# Editing a nanobody against YjbR

The nanobody covered a surface of the Actinomycetes protein YjbR built from strands, loops and helical residues, where aromatic rings lay among positively charged side chains. All structures and binding outcomes were computed, with no affinity measurements behind them.

Target sequence: MPSFADVAALALELPGTEEGVRYGHRTWQVGGKVYAWERPFSKADIKRFGSTAPPSGPVLAVSVADLGEKEAVLAAGDDAFFTIPHFDGYAAVLVELDRVGTDALREALEEAWACVAPAEAVAAHLRTHRASGGGGASA

Starting nanobody: QVQLQESGGGLVQAGGSLRLSCAASGNTAGIADMGWYRQAPGKEREFVAGIIVGYPGYADSVKGRFTISRDNAKNTVYLQMNSLKPEDTAVYYCAAAPFGSVTNYWGQGTQVTVSS

Predicted starting complex, target first:
Amino acid sequence: MPSFADVAALALELPGTEEGVRYGHRTWQVGGKVYAWERPFSKADIKRFGSTAPPSGPVLAVSVADLGEKEAVLAAGDDAFFTIPHFDGYAAVLVELDRVGTDALREALEEAWACVAPAEAVAAHLRTHRASGGGGASA
Amino acid sequence: QVQLQESGGGLVQAGGSLRLSCAASGNTAGIADMGWYRQAPGKEREFVAGIIVGYPGYADSVKGRFTISRDNAKNTVYLQMNSLKPEDTAVYYCAAAPFGSVTNYWGQGTQVTVSS
Repeated sequence: MPSFADVAALALELPGTEEGVRYGHRTWQVGGKVYAWERPFSKADIKRFGSTAPPSGPVLAVSVADLGEKEAVLAAGDDAFFTIPHFDGYAAVLVELDRVGTDALREALEEAWACVAPAEAVAAHLRTHRASGGGGASA
Repeated sequence: QVQLQESGGGLVQAGGSLRLSCAASGNTAGIADMGWYRQAPGKEREFVAGIIVGYPGYADSVKGRFTISRDNAKNTVYLQMNSLKPEDTAVYYCAAAPFGSVTNYWGQGTQVTVSS
């Protein structure tokens, strides 16, 4: 099961990625834009789960391109990907690290990075990695 | 364009309490993060407390004494400061950032002075 150490390793493979800390939580960013960060649940989040148990393991937030892509990711049927009311209207989804596969995590981080990275860096990255991306993991 | 207006600073005795407010105006719909930093004379500005997409975080030096909260309807963030110490004396700056940005908008600051 992926850990935040595994997240860091995967994110730092992406061109121009820097690890930071914002409000006490690890972030991964490129060009002054955060595309992934630690996102534990606040007391308000936990309360909003009501009688349903919230995810108990580590939770990562990742950017998506827009709200339409957010809906597509959430509808794709991978239970590791979810959202919470605090994220309503924001182009990001949450990832339960204890449930996500490594290939799905890598793909999510690459797609999040591509949302904010310079266009030329994205184009260069896709040229070198498009042939290796033929897997069974959904996007 | 976001403008931040702090209020609530002042002089207080050690052990006392103070409540800071910061109202955001302008194009606030994209603001996901709001928080507080402080700067004492001769020192660098340091993080105090902040809310990133609904999750509060605190510097170790203020945990258990300070509480951050946000009223989204008023676009206002609050810092309740209890059990104040002379080392809390500083100019307190409100900060806000658009979703995904590490670059903050800043208020002009409000002075907090804690006398012994």

Numbering ran sequentially along each chain, without an antibody scheme. Each variant was made from, and compared with, the best design so far, and all edited residues belonged to the binder.

## 1. I52Y+A97K+S101T

I52 in CDR2 packed against target R22 and Y23, while A97 and S101 in CDR3 grazed R22. The edits were predicted to be neutral and were not kept. Y52 hydrogen-bonded to R22 and reached target W37, but K97 put a positive charge near R22, and binder D33 lost its salt bridge to that arginine. Gains and losses may have cancelled.

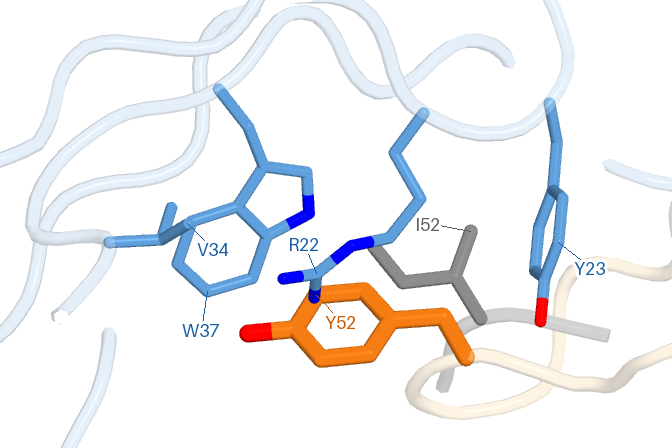
I52Y with target R22, Y23 and W37, showing the old side chain in gray, the new in orange and target residues in blue. Here and below, any dashes link polar atoms that lie close in one sampled model; the text counts only contacts that most of the models share.

## 2. G50I+G100M

G50 in CDR2 lay at the edge of target Y23, and G100 in CDR3 formed a backbone hydrogen bond with target V34. The variant was predicted to bind worse. No reliable pose emerged; either added side chain may have crowded the interface.

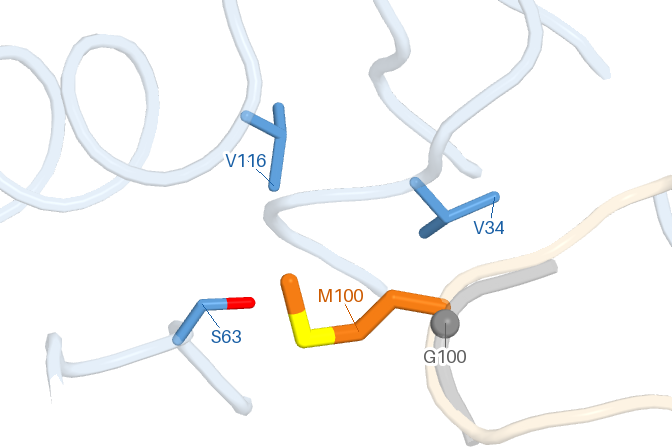
G100M near target V34 and S63.

## 3. V53Y+S101R

V53 in CDR2 packed against target F87 and Y90, its backbone bonded to R39. S101 brushed target R22, G32 and K33. Predicted affinity was lower, and the pose was uncertain. Tyrosine may have been too large, or arginine repelled by the positive target residues.

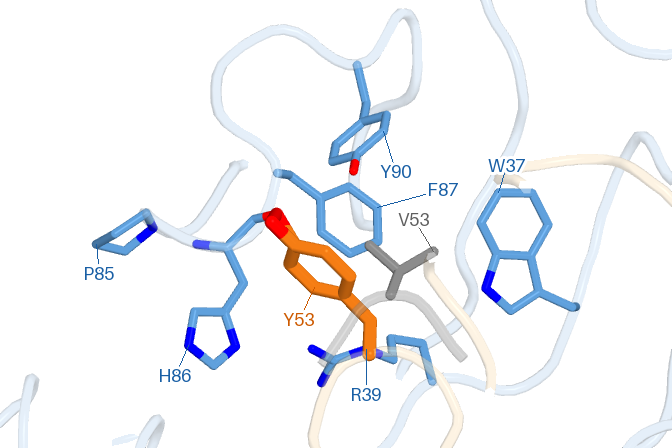
V53Y beside target R39, F87 and Y90.

## 4. I52M+Y55E+V102T

I52 contacted target R22 and Y23, and Y55 in CDR2 lay across target H25 and R39 through S42. V102 in CDR3 paired its backbone with target G32. This variant was predicted to bind far better and became the best design so far.

M52 extended its packing to target W37. E55 hydrogen-bonded to H25 and placed a negative charge near R39. T102 kept the backbone pairing and added a hydrogen bond to G32, as its hydroxyl allowed. Each change plausibly helped, but none was tested alone.

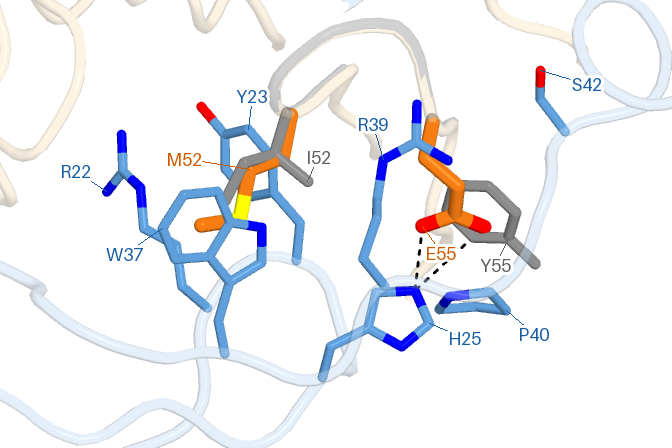
Y55E and I52M with target Y23, H25, W37 and R39.

## 5. P98E+N104D

In CDR3, P98 had no lasting target contact, and N104 hydrogen-bonded to target R22. Predicted affinity was higher, and both edits were carried forward. D104 formed a salt bridge with R22 and a hydrogen bond to target Y23, although M52 lost its packing on R22. E98 made no persistent contact, so the new charge pair was the likelier cause, though it was not isolated.

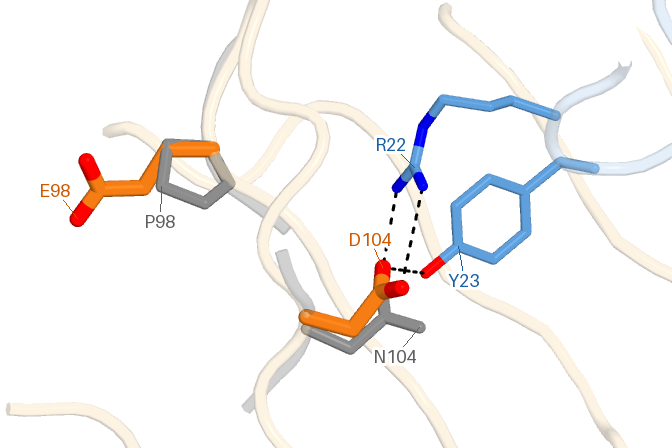
N104D and P98E with target R22 and Y23.

## 6. A96V+D104S

The backbone of A96 in CDR3 bonded to target Y23, and D104 engaged both R22 and Y23. The pair was predicted to be strongly deleterious. No dependable pose was found. Serine could not supply the salt bridge, and valine may have added crowding.

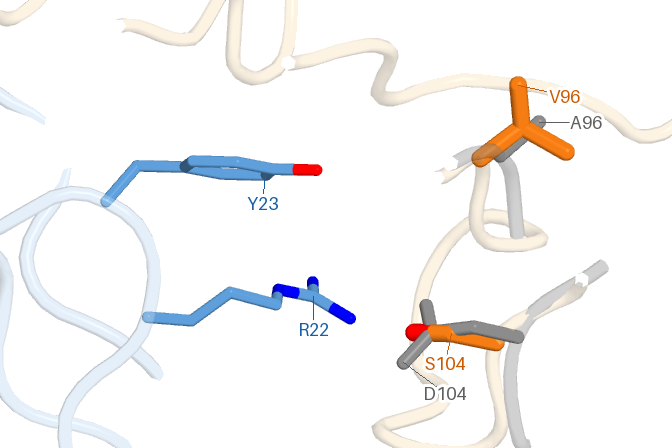
D104S and A96V with target R22 and Y23.

## 7. A32L+V53T

A32 in CDR1 rested on target Y90, and V53 against F87 and Y90. The variant was predicted to bind far worse. L32 still touched Y90, while T53 left it and gained hydrogen bonds to target W37 and R39. A hydroxyl may have suited this aromatic patch poorly, or leucine may have been too bulky.

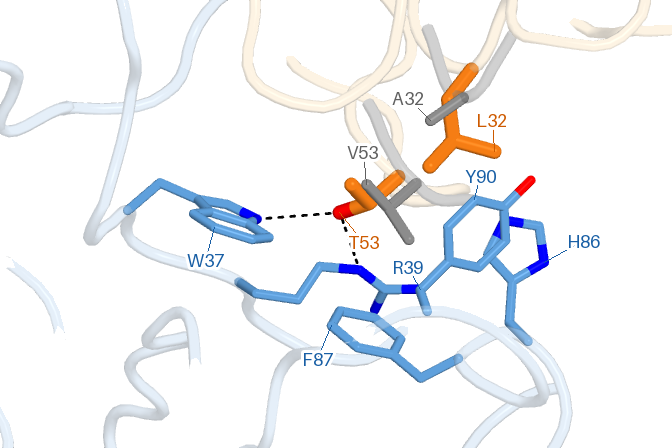
V53T and A32L with target W37, R39, F87 and Y90.

## 8. G100N+T102V

G100 paired with target V34, while T102 bonded to G32 and R22 and packed against Q29 and K33. The edits were computed to be unfavorable. N100 retained its backbone bond and gained a hydrogen bond to target S63. V102 preserved the packing but lost the extra bond to G32. That loss, or reduced flexibility without glycine, could account for the result.

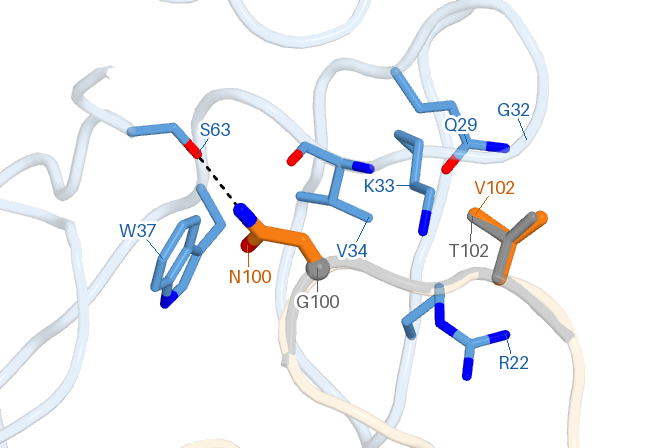
T102V and G100N with target G32, V34 and S63.

## 9. G57R+D104L

G57 in CDR2 skimmed target Y23 through H25, and D104 held the salt bridge to R22. Predicted affinity was much lower. The pose shifted, neither new residue kept a stable contact, and binder E55 lost its packing on H25 and its bond to target S42. Removing an acid while adding a base probably suited this arginine-bearing surface poorly.

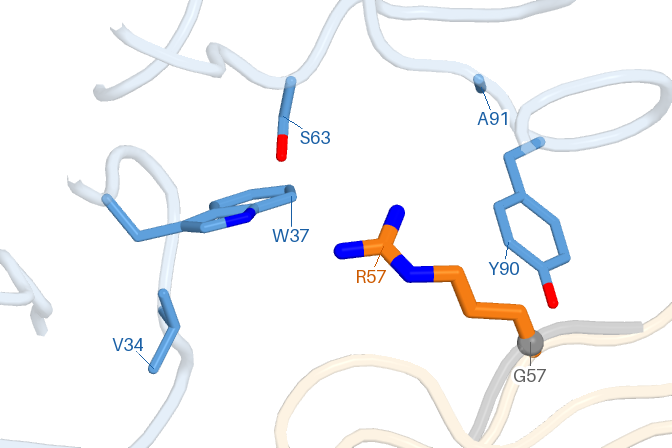
G57R in superposed designs, with target V34, W37 and Y90.

## 10. G54A+D104Q

G54 in CDR2 lightly touched target R39, S42 and H86, and D104 paired with R22. The variant was predicted to bind much worse, with no trustworthy pose. Glutamine could hydrogen-bond but lacked the charge, and alanine may have strained a loop shape that needed glycine.

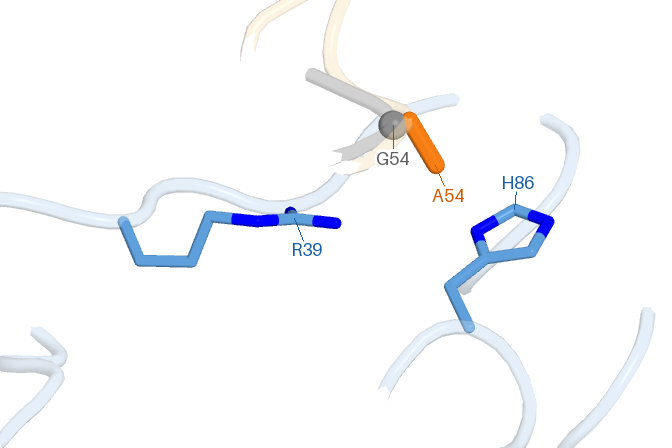
G54A near target R39 and H86.

## 11. G54Q+G100W+T102E

G54 sat near target R39, while G100 and T102 paired with target V34 and G32, respectively. The combination was computed to be highly unfavorable. Its pose was unresolved, but larger side chains may have obstructed the close approach that backbone pairing requires.

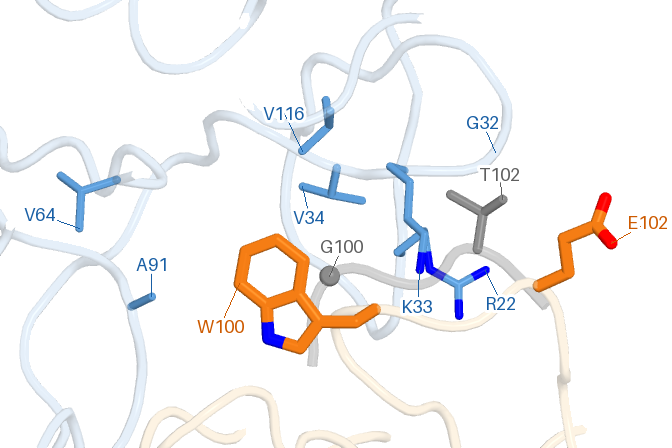
T102E and G100W in superposed designs, with target G32, K33 and V34.

## 12. I51A+V53L

I51 in CDR2 made only marginal contact with target Y23, and V53 packed against F87 and Y90. Predicted affinity was far lower. L53 kept these contacts and added target W37, so the contacts did not explain the drop. Shortening I51 may have removed internal support for CDR2, or leucine may have fitted less well.

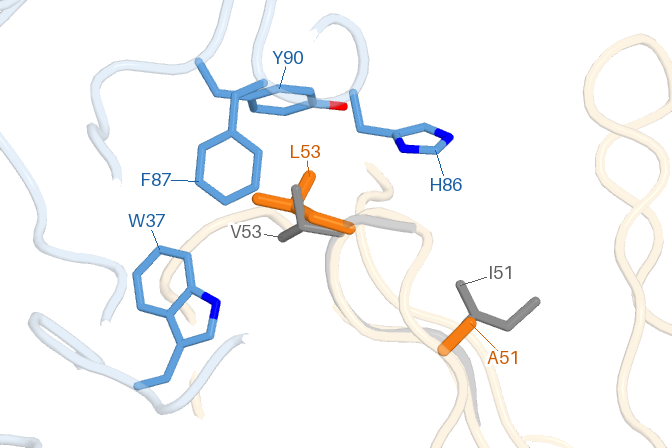
V53L and I51A with target W37, F87 and Y90.

## 13. I31R+G54A+A96N

I31 in CDR1 grazed target Y90, G54 bordered R39 and H86, and the A96 backbone bonded to Y23. These edits were predicted to be strongly deleterious. Without a reliable pose, added charge, added bulk and the loss of glycine all remained possible causes.

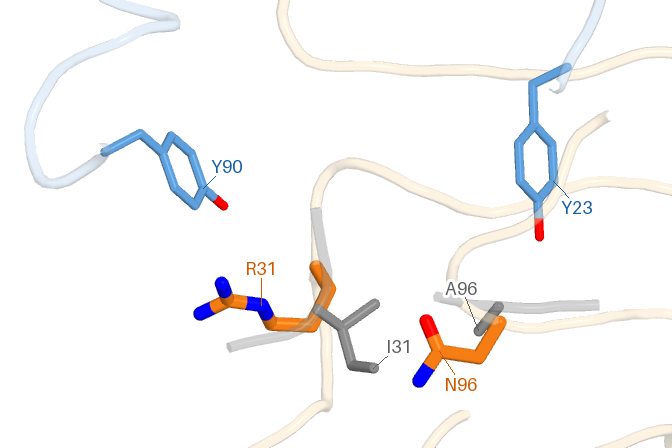
I31R and A96N in superposed designs, with target Y23 and Y90.

## 14. A32K+G54K

A32 touched target Y90, and G54 lay near R39 and H86. The variant was predicted to bind far worse. K32 and K54 packed on Y90 and H86, respectively, but binder F99 lost target A91 and T102 lost target K33. The long lysines may have disturbed the fit, with K54 also bringing like charge toward R39.

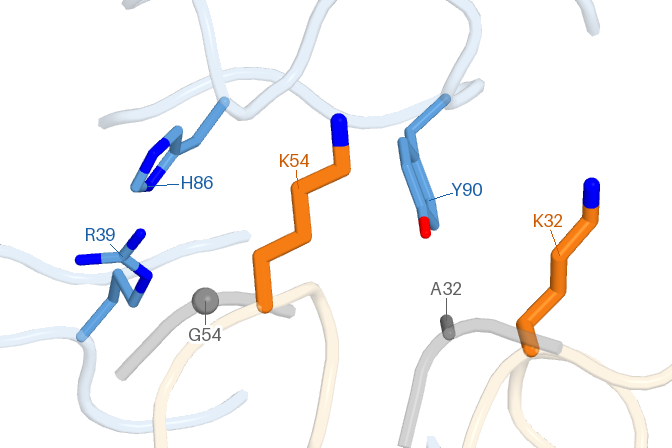
G54K and A32K with target R39, H86 and Y90.

## 15. I51A+D104V

I51 lay at the fringe of target Y23, and D104 bonded to R22 and Y23. Much lower affinity was predicted. The binder adopted a different pose, with V104 against target H86. Loss of the salt bridge probably contributed, although I51A had also appeared in a variant that fared poorly with D104 intact.

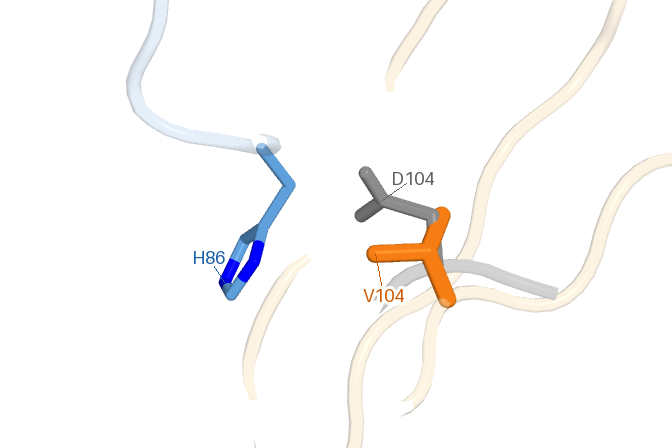
D104V in superposed designs, with target H86.

## 16. D33N+G50Y+T102Q

D33 in CDR1 packed against target Y23, G50 lay just beside it, and T102 bonded to G32 and R22. The edits were computed to be very unfavorable, and no pose was convincing. Tyrosine may have crowded Y23, while the other edits removed a negative charge and threonine's hydroxyl.

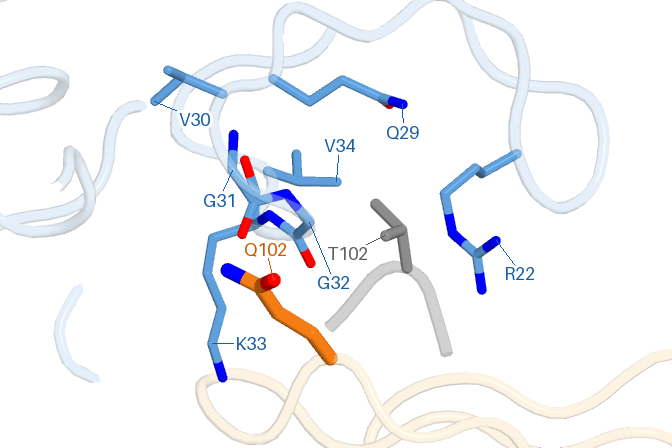
T102Q in superposed designs, with target R22, Q29, G32 and K33.

## 17. G54D+G100E

G54 bordered target R39, and G100 paired with V34. The variant was predicted to bind much worse, and its pose was uncertain. Despite the positive target residues nearby, the acids did not compensate for replacing the glycines, suggesting that space or backbone shape mattered more than charge at one or both sites.

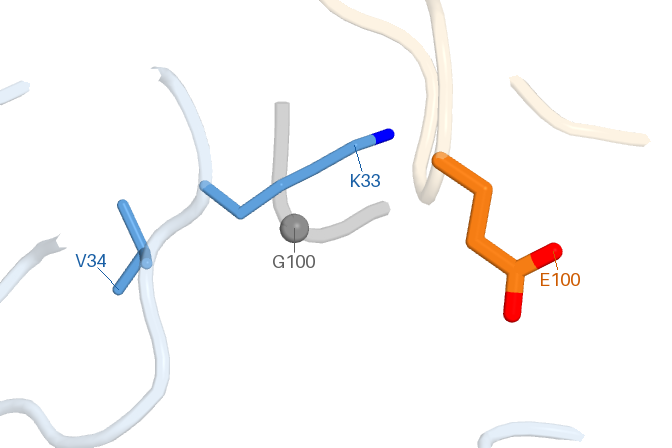
G100E in superposed designs, with target K33 and V34.

## What the predictions favored

The best design overall was variant 5, carrying I52M+Y55E+P98E+V102T+N104D. It was predicted to bind far better than the start, with a confidently modelled interface.

Final nanobody: QVQLQESGGGLVQAGGSLRLSCAASGNTAGIADMGWYRQAPGKEREFVAGIMVGEPGYADSVKGRFTISRDNAKNTVYLQMNSLKPEDTAVYYCAAAEFGSTTDYWGQGTQVTVSS

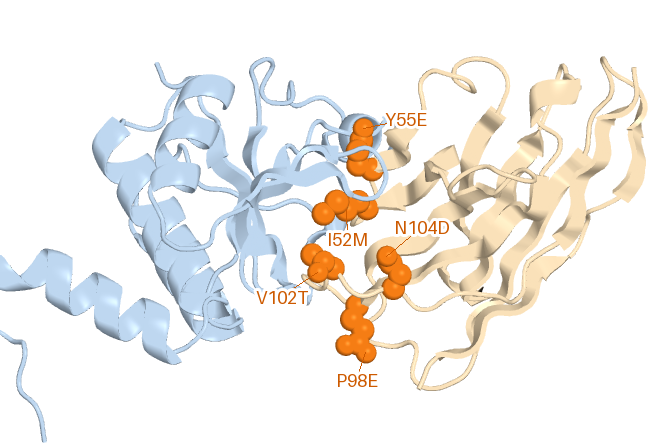
The final complex, with the target in pale blue, the binder in pale orange and the changed side chains as orange spheres.

The predictions favored aspartate at binder position 104, facing target R22 and Y23; every variant that replaced it had much lower predicted affinity. They also favored a set comprising methionine at 52 against target W37, glutamate at 55 beside H25 and R39, and threonine at 102 bonded to G32. Binder V53 supplied compact nonpolar packing against target F87 and Y90, and the unedited F99 covered W37 and Y90 through A92.

Because edits came in groups, individual preferences remained inferences. The predictions argued for keeping binder G50, G54 and G100, small residues at 32 and 96, and I51 despite its slight target contact. They argued against positive charge near target R22, K33 or R39, and against extra bulk where the binder's backbone approached the target.